# Designing a minibinder for SecB

The target is the protein-export protein SecB from Alphaproteobacteria.

Target sequence: MADDQNAQSENNEGGAAPQTPPQTPAEPPYQIIMQYVKDFSFENPGAPGIFTSGAAPQTAINLDVTSQPLGGRDIEVTLKIDAQAAVDGKAVYILELAYSAVVRVGNVPKEALNALVLVEVPRMLFPFAREIVSSTTRNGGYSSLLLAPFDFVQLYRRHMEQAQKAGGDAAVAQPEAADTAQA

Starting minibinder sequence: QVDDVEVTPVDDDGDDAEVVLLDAEQDGNTLIMLLLVVDDDGEARYYTFILDINDDGEFVFDFLGVRIRYRRQ

Predicted structure:
Amino acid sequence: MADDQNAQSENNEGGAAPQTPPQTPAEPPYQIIMQYVKDFSFENPGAPGIFTSGAAPQTAINLDVTSQPLGGRDIEVTLKIDAQAAVDGKAVYILELAYSAVVRVGNVPKEALNALVLVEVPRMLFPFAREIVSSTTRNGGYSSLLLAPFDFVQLYRRHMEQAQKAGGDAAVAQPEAADTAQA
Amino acid sequence: QVDDVEVTPVDDDGDDAEVVLLDAEQDGNTLIMLLLVVDDDGEARYYTFILDINDDGEFVFDFLGVRIRYRRQ
Repeated sequence: MADDQNAQSENNEGGAAPQTPPQTPAEPPYQIIMQYVKDFSFENPGAPGIFTSGAAPQTAINLDVTSQPLGGRDIEVTLKIDAQAAVDGKAVYILELAYSAVVRVGNVPKEALNALVLVEVPRMLFPFAREIVSSTTRNGGYSSLLLAPFDFVQLYRRHMEQAQKAGGDAAVAQPEAADTAQA
Repeated sequence: QVDDVEVTPVDDDGDDAEVVLLDAEQDGNTLIMLLLVVDDDGEARYYTFILDINDDGEFVFDFLGVRIRYRRQ
């Protein structure tokens, strides 16, 4: 150690010991600083008539991931879910959920940052959003809408492929260079 | 790879609006679609729709300004 870390610099003898100060755990590639419902609405125009109709609604879900730099190493990552159930083309309920986390990013390459923001964080948030969707639709008087496990890796690959063909517009928000530039 | 799926803008005078199906995958009774939607102002958005395929294997409905028509092959 004496040599290198050199660090310092010099080429030298490979006998360097680990550096002091005391070993701290390596910084993780990211930390979830907080998570929260950012925005939420539920409308139930089918009630109460739908409950006596015997109809089974057709459901549709939209899932999206967005991000916004917050300064420093911090990014807000949002999992957005839109859900609609309809009978004969008329909505019986509409649900909109934005579920977010503030993520503090370690020193990672840009490629790893995109996967972190578009795959890892959304995957971690998904069970919380899934539970909110399930409980909300149940409290709306319907059979719970339980989102199936979702393959964010496959979604990420598809978005990146489409972005390449469309000129690369799907770039993830980057942390500001001054603070986590090294990241 | 998927059954017959068409997407169009919901009829609203939206000759200026555009919906493009970029990719679709069927996993059992679940249809997953990647869409590009361009509104009247030229703002483009990507959507990922996840839909349940019913027992009849056929449906038409509107979601987020997109009309979806599906028929099982």

All structures and binding changes described here are a computational model's predictions, not experimental observations.

## Round 1: Leu51Gln and Leu64Lys

In which direction do Leu51Gln and Leu64Lys together shift the starting binder's affinity for the target?

Downward; predicted affinity drops sharply. In the starting design, the binder's Leu51, on its fourth strand, rests against the target's Ala60, and its loop residue Leu64 lies against the target's Asn62 and Asp82. With both leucines replaced by polar residues, the model finds no reliable way to seat the binder. Losing hydrophobic contact is a plausible cause, but this pair cannot show which mutation matters. The starting design remains the current lead.

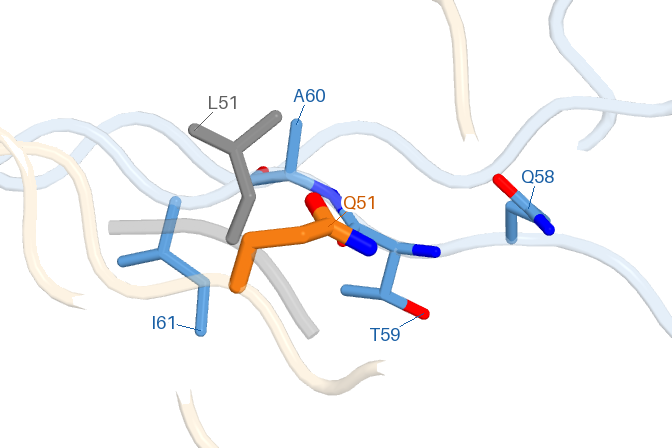
Leu51Gln beside target residues Gln58 to Ile61, with the old side chain in gray, the new one in orange and the target's residues in blue. Here and below, any dashes link polar atoms that lie close in one sampled model; only those that persist from model to model count as bonds in the text.

## Round 2: Leu64Lys

What is Leu64Lys alone likely to do to binding?

Likely next to nothing. The lysine keeps contact with the target's Asp82 and forms a salt bridge to it, but loses leucine's contact with the target's Asn62. The new charge pair apparently does little more than cover that loss, so the mutation is not kept. This casts suspicion on Leu51Gln in round 1, although that mutation is not tested alone.

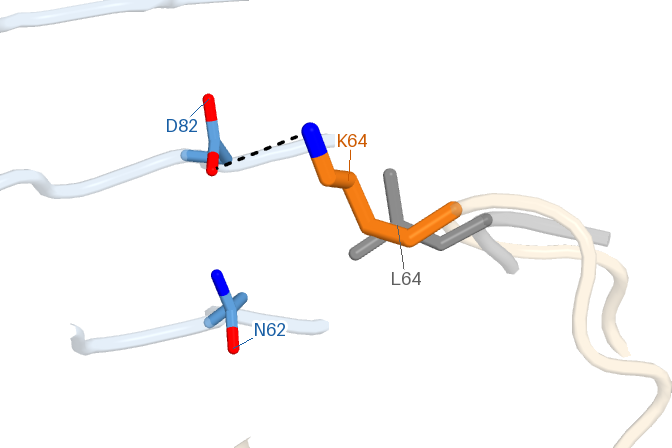
Leu64Lys with the target's Asn62 and Asp82.

## Round 3: Phe63Leu and Leu64Gln

Does the variant with Phe63Leu and Leu64Gln bind more or less avidly than the current lead?

Far less avidly, the model predicts. The binder's Phe63, on its fifth strand, spans two target strands, touching Ala60, Ile61 and Asn62 on one and Asp82 and Gln84 on the other. Neighboring Leu64 also meets the target's Asn62 and Asp82. The variant has no dependable bound arrangement, perhaps because a smaller side chain and a polar one cover this patch poorly. Their separate effects cannot be told from this round, and neither is kept.

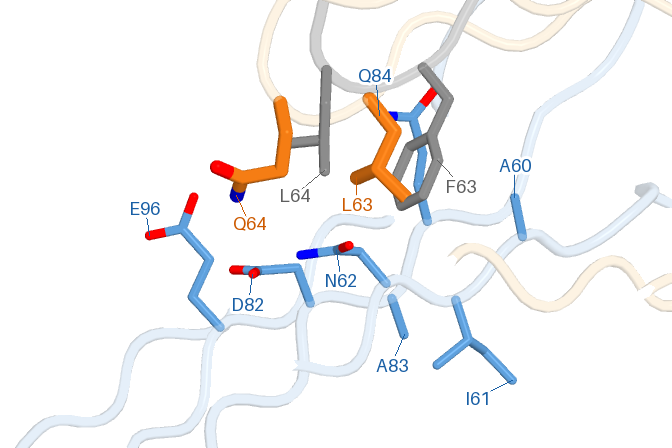
Phe63Leu and Leu64Gln with the target's Ala60 to Asn62, Asp82 to Gln84, and Glu96.

## Round 4: Ile32Glu

Which way does Ile32Glu move affinity for the target?

Upward; affinity likely rises. Ile32, on the binder's third strand, only grazes Arg158 on a target helix. Glutamate forms a salt bridge with that arginine, which the binder's Asp23 and Glu25 already engage in the starting design. A marginal hydrophobic contact thus gives way to a complementary charge, which probably explains the gain. The Glu32 variant becomes the current lead.

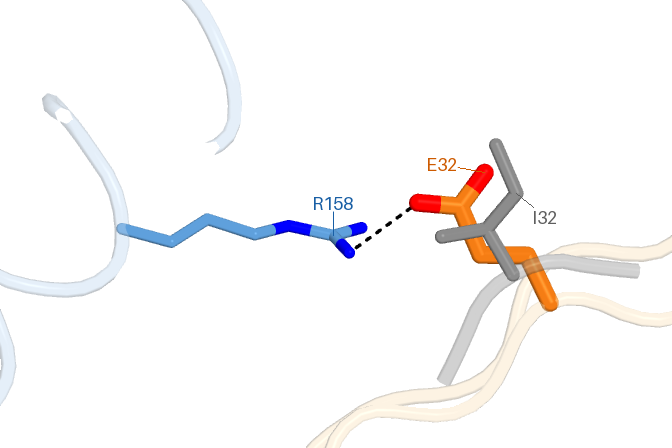
Ile32Glu with the target's Arg158.

## Round 5: Ile50Leu and Phe59Leu

What are Ile50Leu and Phe59Leu together likely to do to binding?

Likely diminish it. The binder's Ile50, on the fourth strand, hydrogen-bonds backbone to backbone with the target's Ile61 and leans on the target's Phe150. Leucine preserves both interactions and adds packing against that Ile61. On the fifth strand, the binder's Phe59 lies against the target's Gln58, which the smaller leucine hardly reaches.

The thinner contact at 59 could be responsible, as could the loss at 50 of a beta-branched residue well suited to strands. Both mutations are dropped.

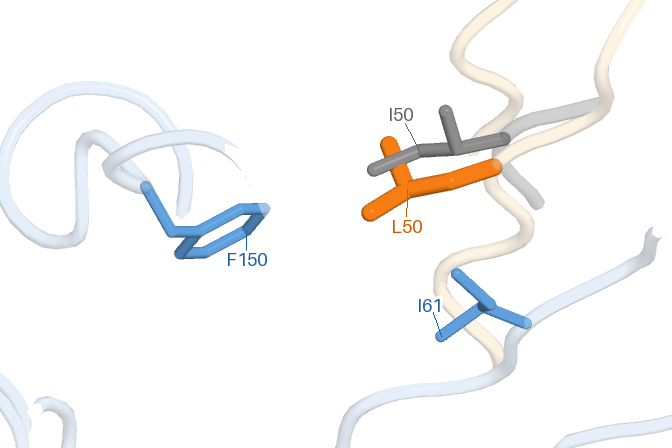
Ile50Leu with the target's Ile61 and Phe150.

## Round 6: Ile53Gln

Would the Ile53Gln variant bind more or less avidly than the current lead?

Much less avidly, according to the prediction. Ile53 sits in the loop after the binder's fourth strand and only brushes the target's Gln58, yet with glutamine there the model cannot place the binder with any certainty. So light a contact does not explain the loss. Isoleucine may help hold the binder's own structure together, and it stays.

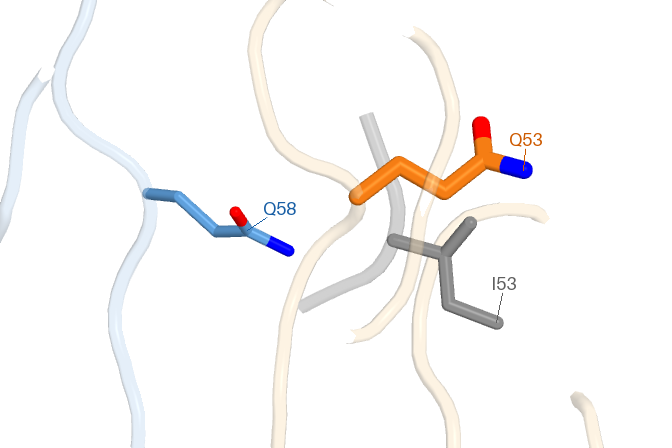
Ile53Gln near the target's Gln58, with the variant laid onto the earlier design's pose.

## Round 7: Phe63Val

In which direction does Phe63Val shift affinity?

Downward; predicted affinity falls steeply. In the current lead, the binder's Phe63 covers the target's Ala60 to Asn62 and Asp82 to Gln84. With valine, no convincing complex emerges. Valine is hydrophobic and favors strands, but it is probably too short to span a surface this broad. Phe63 is retained.

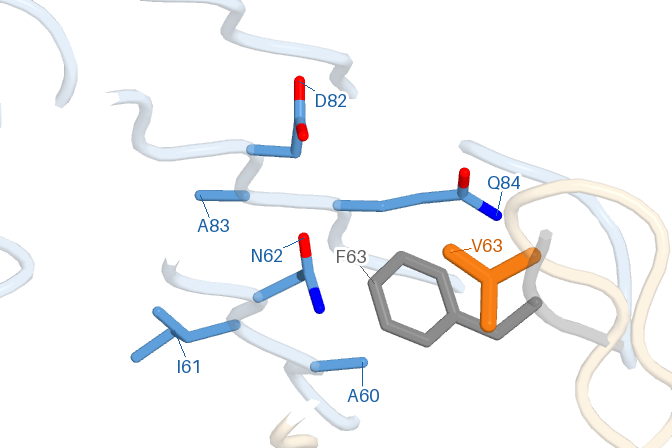
Phe63Val with the target's Ala60 to Asn62 and Asp82 to Gln84.

## Round 8: Phe63Leu

What is Phe63Leu by itself likely to do to binding?

Likely diminish it greatly. Leucine reaches farther than valine, but the model again fails to settle on a bound position. Together the two results suggest that the patch across the target's two strands needs the broad, flat face of a ring, beyond simple hydrophobicity. They also suggest that Phe63Leu could account for round 3 without help from Leu64Gln. The current lead is unchanged.

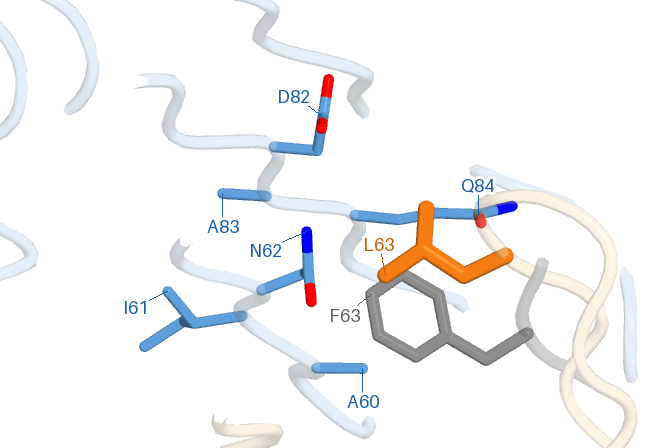
Phe63Leu with the target's Ala60 to Asn62 and Asp82 to Gln84.

## Round 9: Asp52Pro

Does the Asp52Pro variant bind more or less avidly than the current lead?

Less avidly, by the model's estimate. The binder's Asp52, on the fourth strand, makes a backbone hydrogen bond to the target's Gln58 and pairs backbone to backbone with the target's Thr59. Proline keeps the first but loses the second, as might be expected of a residue with no amide hydrogen to donate.

The binder's Phe59 also loses contact with the target's Gln58, while its Glu25 gains a hydrogen bond to the target's Gln154. The damaged strand pairing probably outweighs that gain, and Asp52 stays.

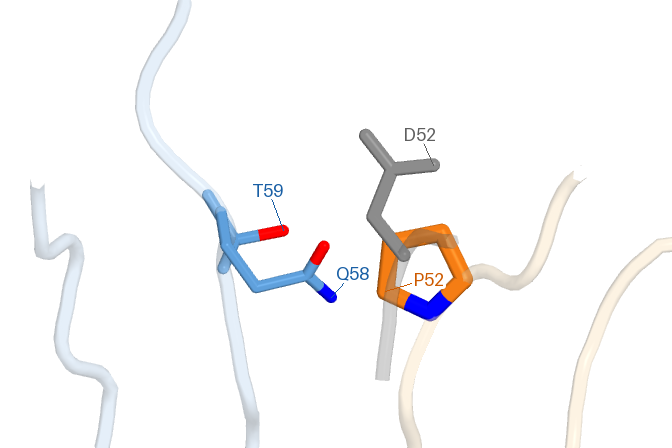
Asp52Pro with the target's Gln58 and Thr59.

## Round 10: Leu64Lys

Which way does Leu64Lys shift affinity now that the current lead carries Glu32?

Downward; affinity likely drops. As in round 2, lysine forms a salt bridge with the target's Asp82 and gives up contact with the target's Asn62. The contacts do not explain why the same trade is neutral there and harmful here. In neither setting does it help, perhaps because an exposed salt bridge must compete with water. Leu64 remains.

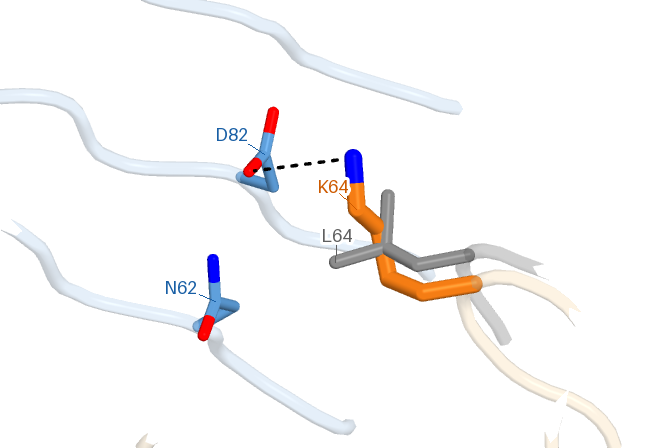
Leu64Lys with the target's Asn62 and Asp82.

## Round 11: Phe61Met

What is Phe61Met likely to do to binding?

Likely enhance it. The binder's Phe61, on the fifth strand, touches the target's Gln58, Ala60, Gln84 and Ala86. Methionine gives up Gln58 in this model, keeps the others, and also reaches the target's Thr59 and Ala85. Its flexible, unbranched chain may settle among these mostly small residues more closely than a rigid ring can. Met61 joins Glu32 in the current lead.

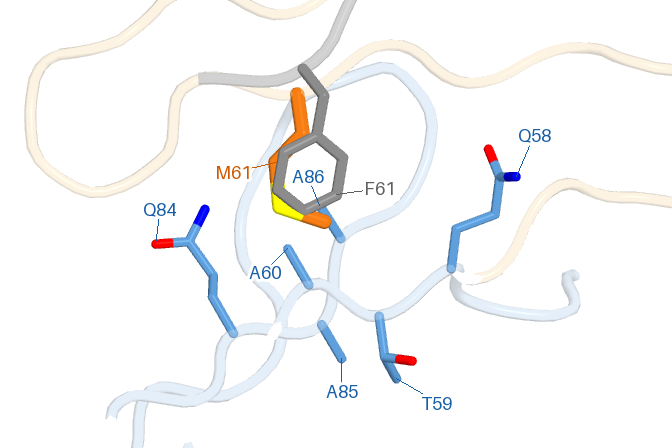
Phe61Met with the target's Gln58 to Ala60 and Gln84 to Ala86.

## Round 12: Ile50Phe

Would the Ile50Phe variant bind more or less avidly than the current lead?

Less avidly, the model predicts. Like leucine in round 5, phenylalanine keeps the backbone hydrogen bonding with the target's Ile61 and the contact with its Phe150, and adds packing against Ile61. The contacts alone therefore do not explain the decline. Both replacements lack isoleucine's beta branch, which may support the paired strand, although only phenylalanine is tested alone. Ile50 is kept.

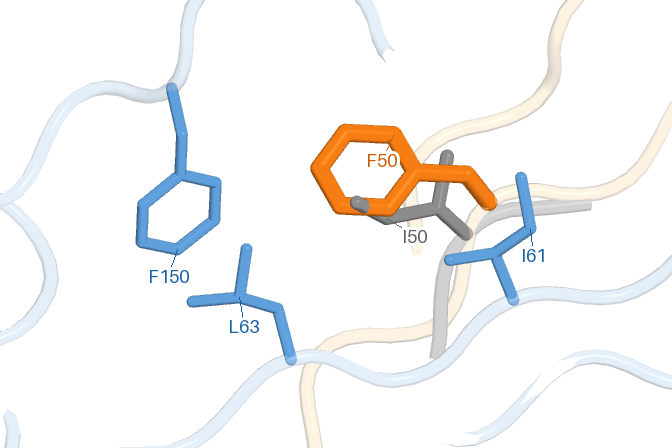
Ile50Phe with the target's Ile61, Leu63 and Phe150.

## Round 13: Glu18Ile

In which direction does Glu18Ile shift affinity?

Downward; predicted affinity drops a long way. Position 18 is on the binder's second strand, and neither side chain makes lasting contact with the target. Farther along, the binder's Glu25 loses its salt bridge to the target's Arg158. An indirect effect on the binder's shape or charge is possible, but the cause is unclear. Glu18 stays.

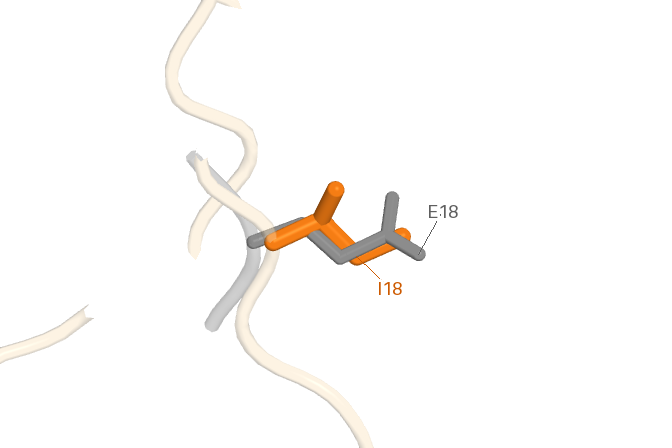
Glu18Ile, with no target residue close enough to be drawn.

## Round 14: Asp62Ser

What is Asp62Ser likely to do to binding?

Likely little or nothing. The binder's Asp62, on the fifth strand, hydrogen-bonds to the target's Gln84 through its backbone, and serine does the same, which probably explains the tolerance. The salt bridge from the binder's Glu25 to the target's Arg158 disappears here too, so its loss alone is unlikely to explain round 13. The mutation is not adopted.

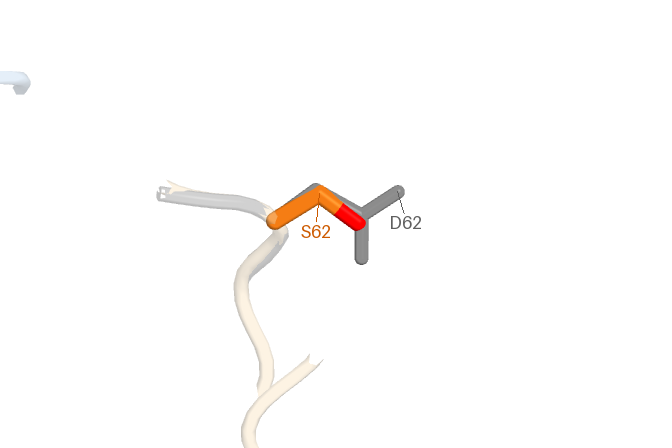
Asp62Ser, with no target residue near enough to be drawn.

## Round 15: Asp23Glu and Leu34Phe

Does the variant with Asp23Glu and Leu34Phe bind more or less avidly than the current lead?

More avidly, according to the prediction. On the binder's second strand, Asp23 forms a salt bridge with the target's Arg158. The longer glutamate keeps it, lies against that arginine and also pairs with the target's Arg157, though it comes close to the like charge of the target's Glu161.

On the binder's third strand, Leu34 touches the target's Arg158 and Gln162, and phenylalanine extends that contact to His159. The binder's Tyr46 now meets that histidine as well. Better charge pairing and broader coverage of the helix may both contribute, but neither mutation can be credited separately. Both are kept.

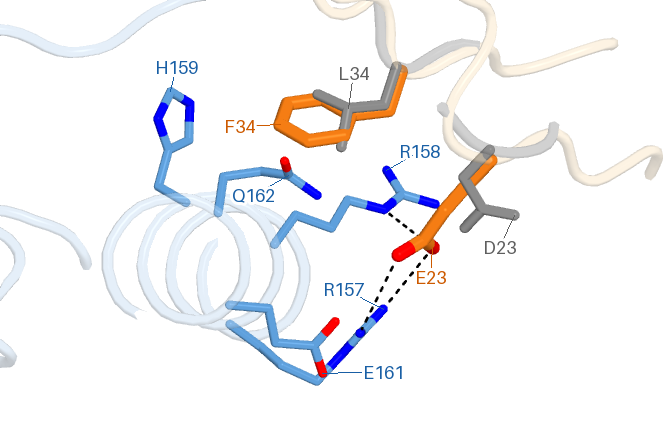
Leu34Phe and Asp23Glu with the target's Arg157, Arg158, His159, Glu161 and Gln162.

## What the predictions favor against SecB

The best design overall carries Asp23Glu, Ile32Glu, Leu34Phe and Phe61Met. Its interface is modelled with confidence, and it is predicted to bind far better than the starting design.

Final sequence: QVDDVEVTPVDDDGDDAEVVLLEAEQDGNTLEMFLLVVDDDGEARYYTFILDINDDGEFVMDFLGVRIRYRRQ

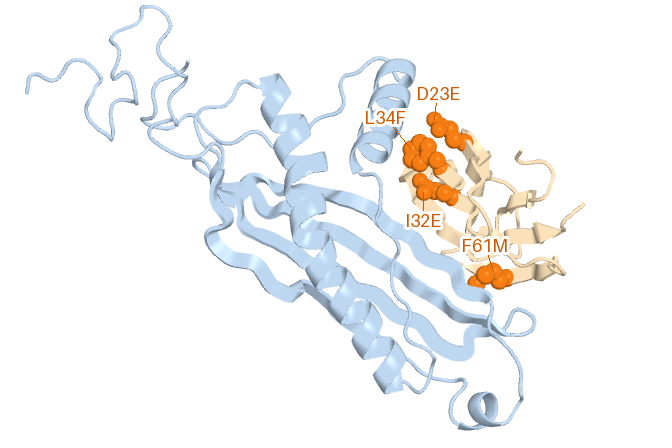
The whole final complex, with the target in pale blue, the binder in pale orange and the side chains that differ from the start as orange spheres.

Along the target's strand from Gln58 to Leu63, the predictions favor unbroken backbone pairing through binder positions 48, 50 and 52, with isoleucine at 50 against the target's Phe150. Across that strand and the target's Asp82 to Ala86, they favor hydrophobic binder side chains of the right shape: a phenylalanine ring at 63, flexible methionine at 61 and leucine at 64. Leu51 and Phe59 also seem worth keeping, though they are changed only in pairs.

At the target's helix, the predictions favor acidic binder residues at 23, 25 and 32 around Arg158, with Glu23 also reaching Arg157. The binder's Phe34 and Tyr46 cover the target's His159 and Gln162, although the support for Glu23 and Phe34 is joint.

The predictions argue against a smaller aliphatic residue at binder position 63, proline at 52, phenylalanine at 50 and lysine at 64. They also disfavor replacing the binder's Ile53 with glutamine or Glu18 with isoleucine, even though those positions have little or no contact with SecB.